Side-chain replacements in a minibinder against a DUF86 domain-containing protein

The target is a DUF86 domain-containing protein from Acetobacteraceae, or possibly one domain of it: MIAQDLVQAAELALSMLNHRPNLLPVALDRLADETDRLLEFEGSPAAPFRDAGKRIANHLIVARAYLRVSPDQVLGALEDCLRQATLVLRLTEVLPLLPPPPLPAAWCTPARPRLAVIQGGRP

The starting design is a minibinder of 79 residues: SMQRLMRRLLKKYEDREEPLTPAQAEEVKRQVREEVHRDARRDGESPRQVVEGNAPILSALFFFLGLPFEEFRAEVEGQ

This is the structural model for those sequences.
């Protein structure tokens, strides 16, 4: 499940920071990949998941920018990533108690019909 | 998106051993400015509002790249 994978990726990154910092860049890449899955979430409601994905992506930018300079800022950013991922997981645990929404609306391209529909030939 | 542009720039330069050349610095600023203007048009905001709303991540990106964020911010506000 996306939320469980996301939490596991954030936990892995924190573990690498603390115990195996040479592997931290790999863990950050994995967390970024899981965050992309959240950013592309098309279920309903999509907005809370995409908003959380944006927050995690922003924290990842901070972590990468300070990776070689400030372990404290990297730690804080990754803790924020885990906090957001945990909130997503809790949200998904509550939402599965409801019927799943129709998928077509989440996957439809924006409708831009020509409102002056077919007045073919005559009118 | 701003986030995807920043991720690409961080990855592109993550293993660099030398400062960005002036040409690279100008190209980075150009790409960020263009993305600011795209977001501003999409969201109905001014470029200043977009920079202000993204200030923490833009500041982190510019720190990583060795570029002065406050000069970039002033340039966007002056336009």
């Amino acid at each position: 499940m996306i939320a469980q994978d996301l939490v596991q990726a954030a936990e892995l990154a924190l573990s690498m920071l603390n115990h195996r910092p040479n592997l931290l860049p790999v863990a950050l890449d994995r967390l970024a990949d899981e965050t992309d899955r959240l950013l592309e979430f098309e279920g309903s409601p999509a907005a809370p998941f995409r908003d959380a994905g944006k927050r995690i992506a922003n924290h990842l930018i901070v972590a990468r920018a300070y990776l070689r300079v400030s372990p404290d800022q990297v730690l804080g950013a990754l803790e924020d990533c885990l906090r957001q991922a945990t909130l997503v997981l809790r949200l998904t645990e509550v939402l599965p108690l409801l019927p799943p929404p129709p998928l077509p609306a989440a996957w439809c391209t924006p409708a831009r019909p020509r409102l002056a529909v077919i007045q073919g030939g005559r009118p | 998106s701003m986030q995807r542009l920043m991720r690409r720039l961080l990855k592109k330069y993550e293993d660099r051993e030398e400062p960005l050349t002036p040409a690279q610095a100008e190209e980075v600023k150009r790409q960020v400015r263009e993305e600011v203007h795209r977001d501003a048009r999409r969201d109905g905001e001014s470029p200043r509002q977009v920079v202000e709303g993204n200030a923490p991540i833009l500041s982190a990106l510019f720190f990583f790249l060795g570029l002065p964020f406050e000069e970039f911010r002033a340039e966007v506000e002056g336009q």

The site is largely helical. One stretch of the target supplies the acidic Asp29, Asp33, Asp36 and Glu40, together with Ala32, Thr35 and Leu39. Another runs from Lys54 through Asn58, Ile61, Val62, Arg64 and Ala65 to Tyr66, before a loop carrying Arg68 and Val69. The binder faces this surface mainly with helices 1 and 3. All structures and effects on binding described here come from computational prediction, not from laboratory measurement. Each trial makes one replacement in the reference, meaning the best design so far, and is compared with it.

In the first trial, the Asn54→Trp variant's engagement with the target likely fades. The binder's Asn54, in helix 3, has no steady contact with the target, and with tryptophan there the complex cannot be placed reliably. No lost contact explains this, though the bulky indole may be hard to accommodate. The starting design remains the reference.

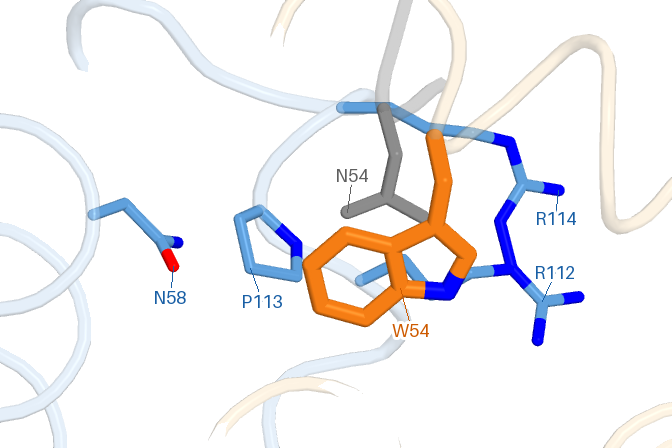
Asn54→Trp, with the old side chain in gray, the new one in orange, and target residues Asn58, Arg112, Pro113 and Arg114 in blue. Throughout, dashed lines are the polar contacts of just the one model drawn; the discussion ignores those that don't recur across predictions.

With Phe63→Leu applied, binding is presumably reduced. The binder's Phe63, in helix 3, rests against the target's Tyr66 and Val69, whereas the leucine variant has no dependable bound arrangement. In this design, the broad ring may supply packing that a smaller aliphatic group cannot. Phenylalanine stays.

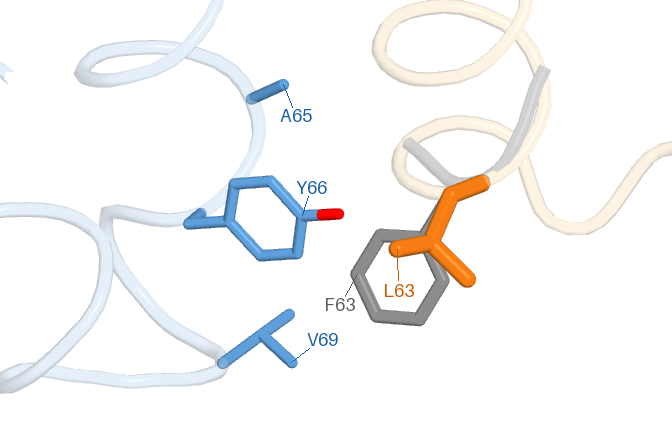
Phe63→Leu beside target residues Ala65, Tyr66 and Val69.

I read the prediction for Phe64→His as a loss for binding. The binder's Phe64, also in helix 3, covers the target's Ala65, and histidine leaves the docking uncertain. A smaller, more polar ring is plausibly a poorer partner for a methyl group, and it is not adopted.

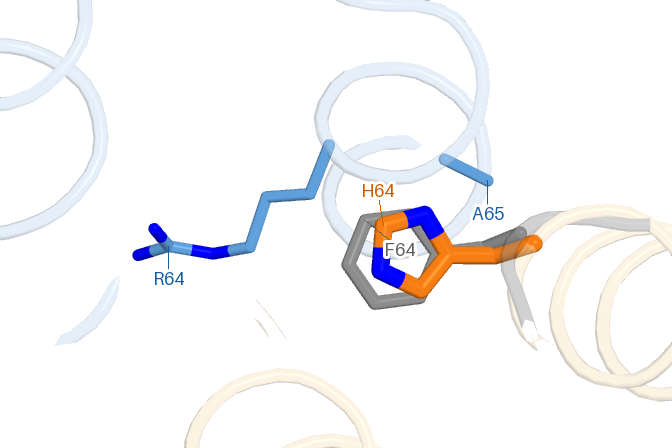
Phe64→His beside target residues Arg64 and Ala65.

When Leu10→Tyr is tried, modelled binding drops. From helix 1, the binder's Leu10 lies against the target's Ile61 and Arg64, whose long side chain offers a nonpolar stem as well as a charge. Tyrosine yields no trustworthy complex, perhaps because its rigid ring does not fit this space. Leucine is retained.

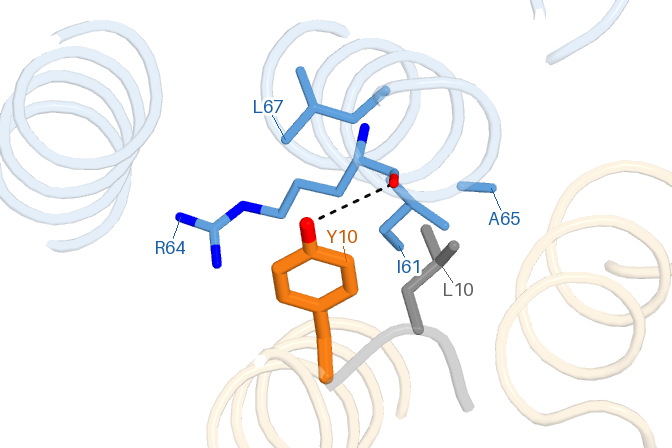
Leu10→Tyr with target residues Ile61, Arg64, Ala65 and Leu67.

The Glu14→Val variant is predicted to bind less strongly than the reference. The binder's Glu14, in the loop after helix 1, has a backbone hydrogen bond with the target's Arg68; with valine, the binding mode is unresolved. Valine could alter the loop's shape, and it removes a negative charge near a basic part of the target, but the trial does not separate these effects. Glutamate remains.

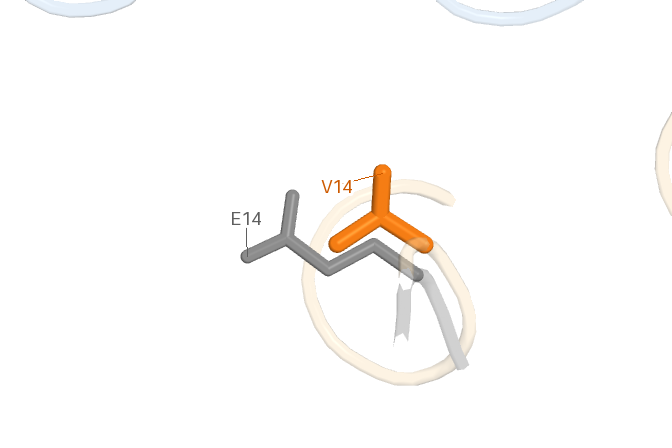
Glu14→Val, with no target residue close enough to be drawn.

For Leu10→Val, the computed effect on binding is unfavorable. The shorter side chain gives no reliable complex in place of leucine's packing on the target's Ile61 and Arg64. Since both a larger and a smaller residue fare worse, the position appears to select for shape and reach, and leucine is kept.

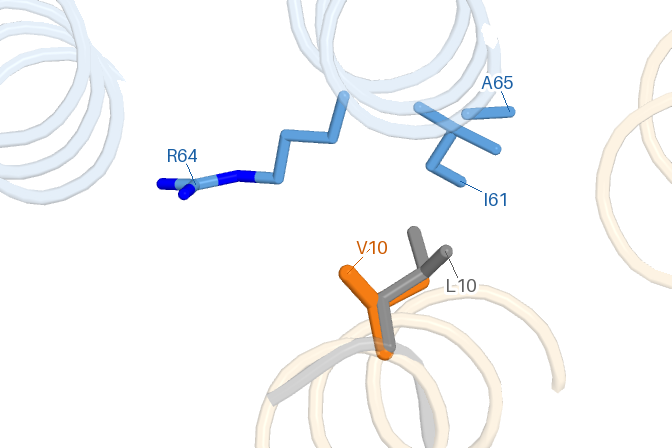
Leu10→Val, laid onto the earlier design's pose, with target residues Ile61, Arg64 and Ala65.

The Met6→Leu variant's engagement with the target likely intensifies, and by a large margin. Both residues touch the target's Ile61 from helix 1, so a change of partner does not explain the gain. Leucine is less flexible than methionine and favors helices, and may therefore present a better-ordered surface to the isoleucine. This variant becomes the reference.

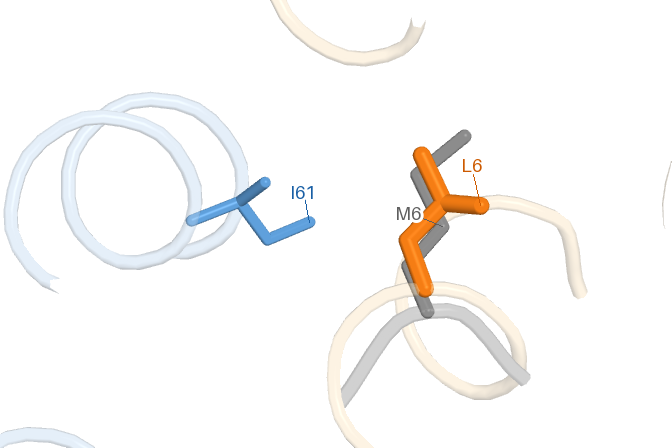
Met6→Leu against the target's Ile61.

With Phe64→Leu applied, binding is presumably much reduced. Phenylalanine's contact with the target's Ala65 gives way to a complex that cannot be positioned with confidence. Leucine is nonpolar, so hydrophobicity alone seems insufficient here, and the replacement is discarded.

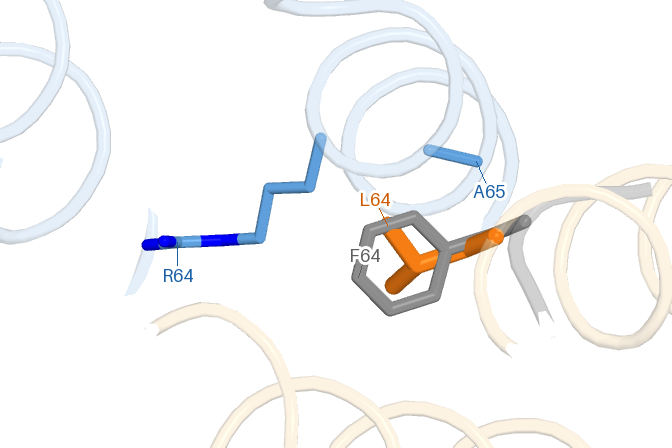
Phe64→Leu near target residues Arg64 and Ala65.

As I interpret the prediction, Arg7→Asn is a heavy loss for binding. The binder's Arg7, in helix 1, forms a salt bridge with the target's Asp36. Asparagine instead touches the target's Ile61 and hydrogen-bonds to its Arg64. These new contacts apparently cannot compensate for losing a long, positive side chain beside the acidic stretch, and arginine stays.

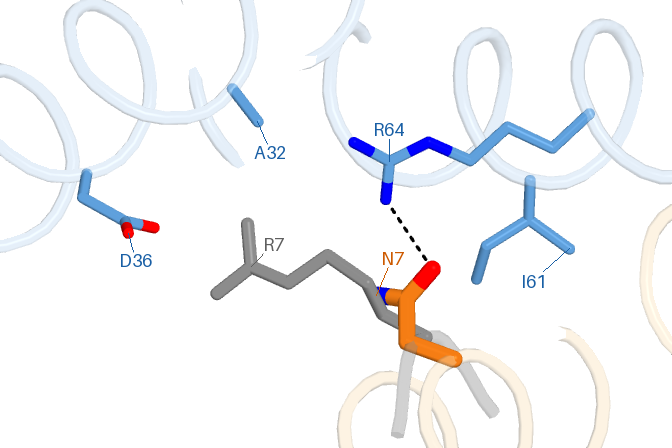
Arg7→Asn among target residues Ala32, Asp36, Ile61 and Arg64.

On trying Ala60→Met, computed binding falls sharply. In the reference, the binder's Ala60 in helix 3 sits against the target's Val62 and Tyr66, while methionine leaves no well-defined docking. Where a methyl group already reaches the target, a longer chain probably holds the helices apart. Alanine is retained.

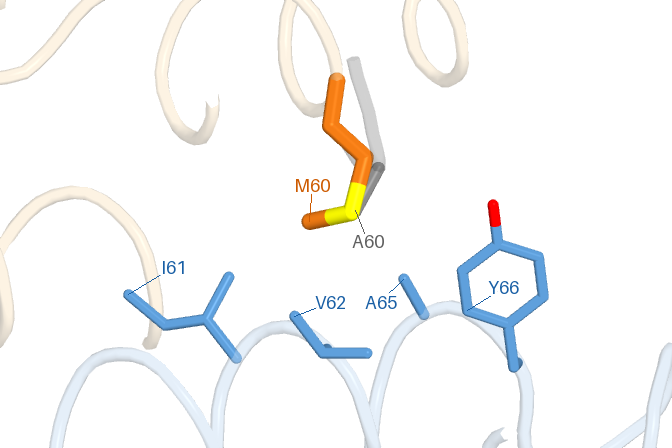
Ala60→Met with target residues Ile61, Val62, Ala65 and Tyr66.

The Phe64→Val variant is expected to bind more weakly than the reference. Valine still touches the target's Ala65. Elsewhere, the binder's Arg7 and Lys11 gain packing on the target's Ala32 and Arg64, respectively, while its Ala60 loses Val62. Histidine, leucine and valine all fall short, which suggests that the broad, nonpolar face of phenylalanine matters, and it remains in place.

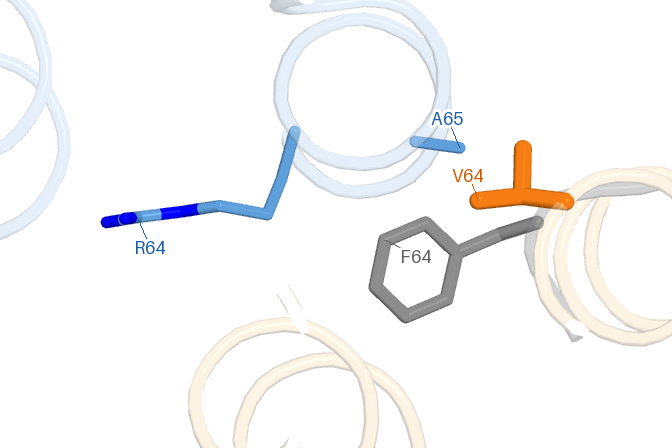
Phe64→Val beside target residues Arg64 and Ala65.

The predicted effect of Pro56→Ile on binding is neutral. Either residue, in helix 3, only grazes the target's Val62. The binder's Arg4 gains a salt bridge with the target's Asp36, and its Arg7 packs against the target's Ala32 and hydrogen-bonds to that residue's backbone, without net benefit. The position seems peripheral, and the reference is unchanged.

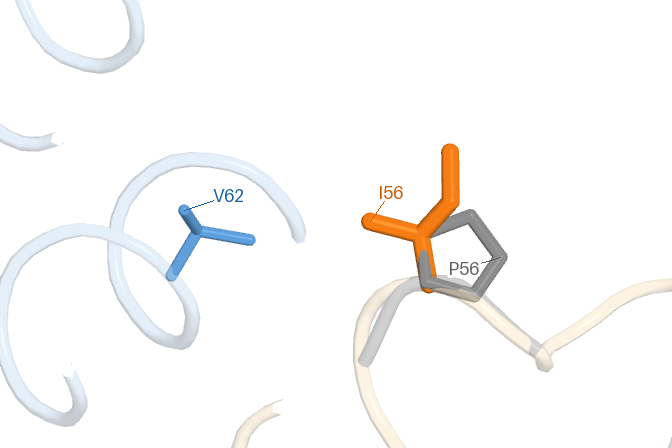
Pro56→Ile near the target's Val62.

The Ile57→Gly variant's hold on the target likely strengthens. The binder's Ile57, in helix 3, packs against the target's Asn58 and Ile61, whereas glycine makes a backbone hydrogen bond with Asn58, and the binder shifts its position. The binder's Asn54 now also hydrogen-bonds to Asn58. Its Gln3 gives up a hydrogen bond to Asn58 and contact with Ile61, and its Ala60 leaves Tyr66. Removing bulk plausibly lets helix 3 seat better, despite glycine's usual cost to helix stability. This variant is the new reference.

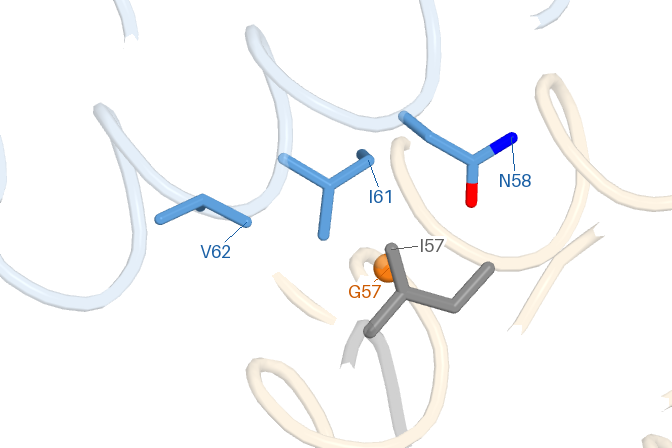
Ile57→Gly with target residues Asn58, Ile61 and Val62.

With Gln3→Phe applied, binding is presumably enhanced. The binder's Gln3, in helix 1, now touches only the target's Ala57. Phenylalanine keeps that contact and extends to Ala32, Thr35, Asp36, Leu39, Leu60 and Ile61, apparently filling a mostly nonpolar hollow between the two helical stretches. The salt bridge to Asp36 passes from the binder's Arg7 to its Arg4, Arg7 settles against Ala32, and the binder's Asn54 loses its bond to Asn58. Burial of the ring is the likeliest source of the gain, and the replacement is carried forward.

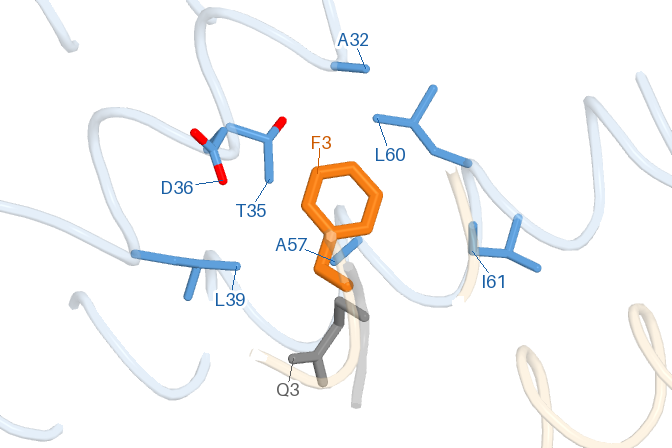
Gln3→Phe among target residues Ala32, Thr35, Asp36, Leu39, Ala57, Leu60 and Ile61.

I take Phe63→Met, as modelled, to be inconsequential for binding. Methionine preserves the ring's contact with the target's Tyr66 and exchanges Val69 for Ala65. A flexible nonpolar chain seems able to offer equivalent packing in this design, but with no advantage it is not adopted.

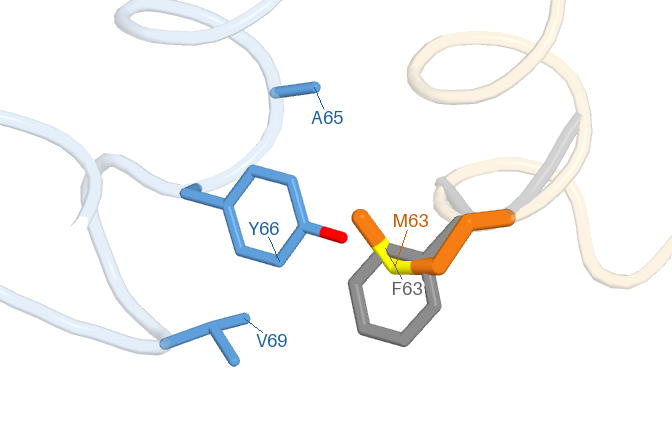
Phe63→Met beside target residues Ala65, Tyr66 and Val69.

When Phe63→Leu is tried on the present reference, modelled binding holds steady. Leucine keeps the target's Tyr66 but not Val69, and the binder's Ala60 loses contact with Ile61. The same replacement was unfavorable in the starting design, so the interface, with Phe3, Leu6 and Gly57 in place, may now depend less on this ring. Phenylalanine nevertheless stays.

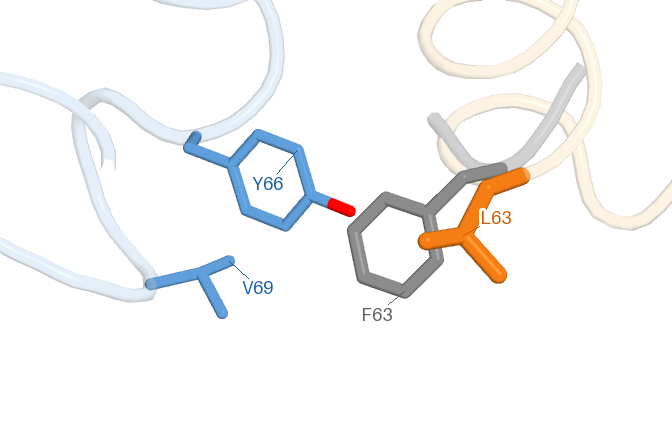
Phe63→Leu beside target residues Tyr66 and Val69.

The Ala60→Ile variant is predicted to bind far less strongly than the reference. Isoleucine retains alanine's current contacts with the target's Ile61 and Val62 and adds Tyr66, but the binder's Phe63 loses both Tyr66 and Val69. New salt bridges, from the binder's Arg7 to the target's Asp29 and from its Glu45 to the target's Lys54, do not make up the difference. As with methionine, the added bulk probably disturbs the seating of helix 3, and alanine is kept.

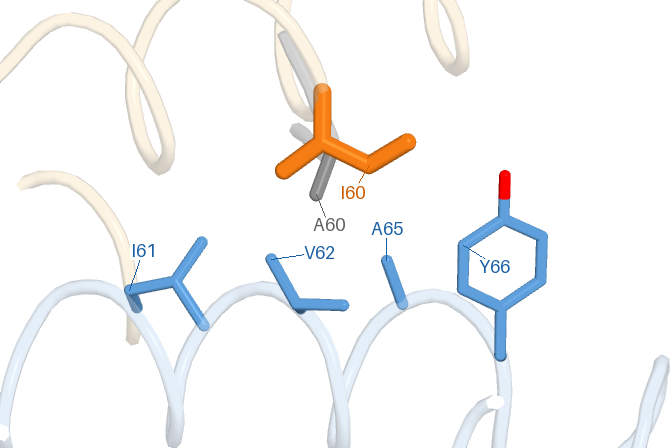
Ala60→Ile with target residues Ile61, Val62, Ala65 and Tyr66.

For Gly57→Ala, the computed effect on binding is neutral. Glycine's backbone hydrogen bond to the target's Asn58 is replaced by packing on Asn58 and Ile61. The binder's Ala60 trades Ile61 for Tyr66, and its Pro56 loses contact with Asn58. The earlier benefit of removing isoleucine thus seems to reflect small size more than that particular hydrogen bond. The reference keeps glycine.

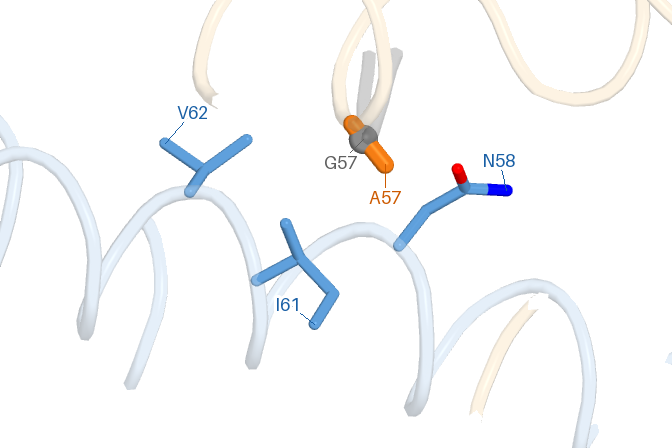
Gly57→Ala with target residues Asn58, Ile61 and Val62.

The best design overall carries Met6→Leu, Ile57→Gly and Gln3→Phe. It is predicted to bind far better than the starting design, with a confidently modelled interface.

Its sequence is: SMFRLLRRLLKKYEDREEPLTPAQAEEVKRQVREEVHRDARRDGESPRQVVEGNAPGLSALFFFLGLPFEEFRAEVEGQ

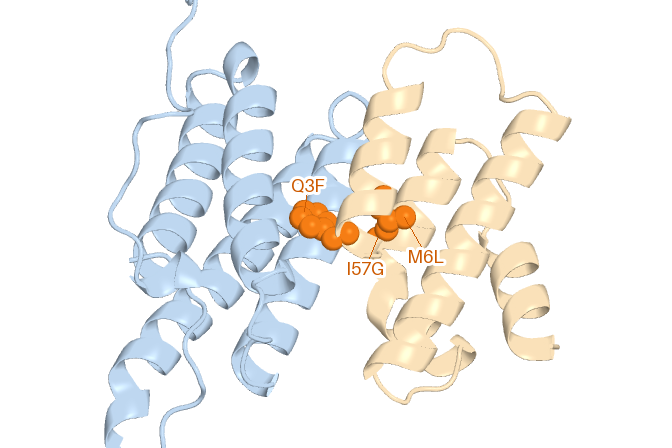
The final complex, with the target in pale blue, the binder in pale orange, and the side chains that differ from the start as orange spheres.

The predictions favor a binder whose helix 1 builds a nonpolar surface around the target's Ile61: phenylalanine at position 3 to fill the hollow beside Leu39 and Leu60, and leucine at 6 and 10, the latter in preference to tyrosine or valine. Charged residues border this core. In the final model, the binder's Arg4 pairs with the target's Asp36, its Arg7 with Asp33, and its Glu14 with Arg64. Neutral replacements at 7 and 14 are disfavored, while Arg4 is untested.

On helix 3, the predictions favor small residues facing the target's Asn58, Ile61 and Val62: glycine or alanine at 57, and alanine at 60. Position 64 does best with phenylalanine over the target's Ala65. Position 63, against Tyr66, accepts methionine or leucine once the rest of the interface is improved, although phenylalanine is the safer choice. The changes to avoid are added bulk at 54 and 60, isoleucine at 57, and a smaller or more polar residue at 64, even where such a change creates new contacts.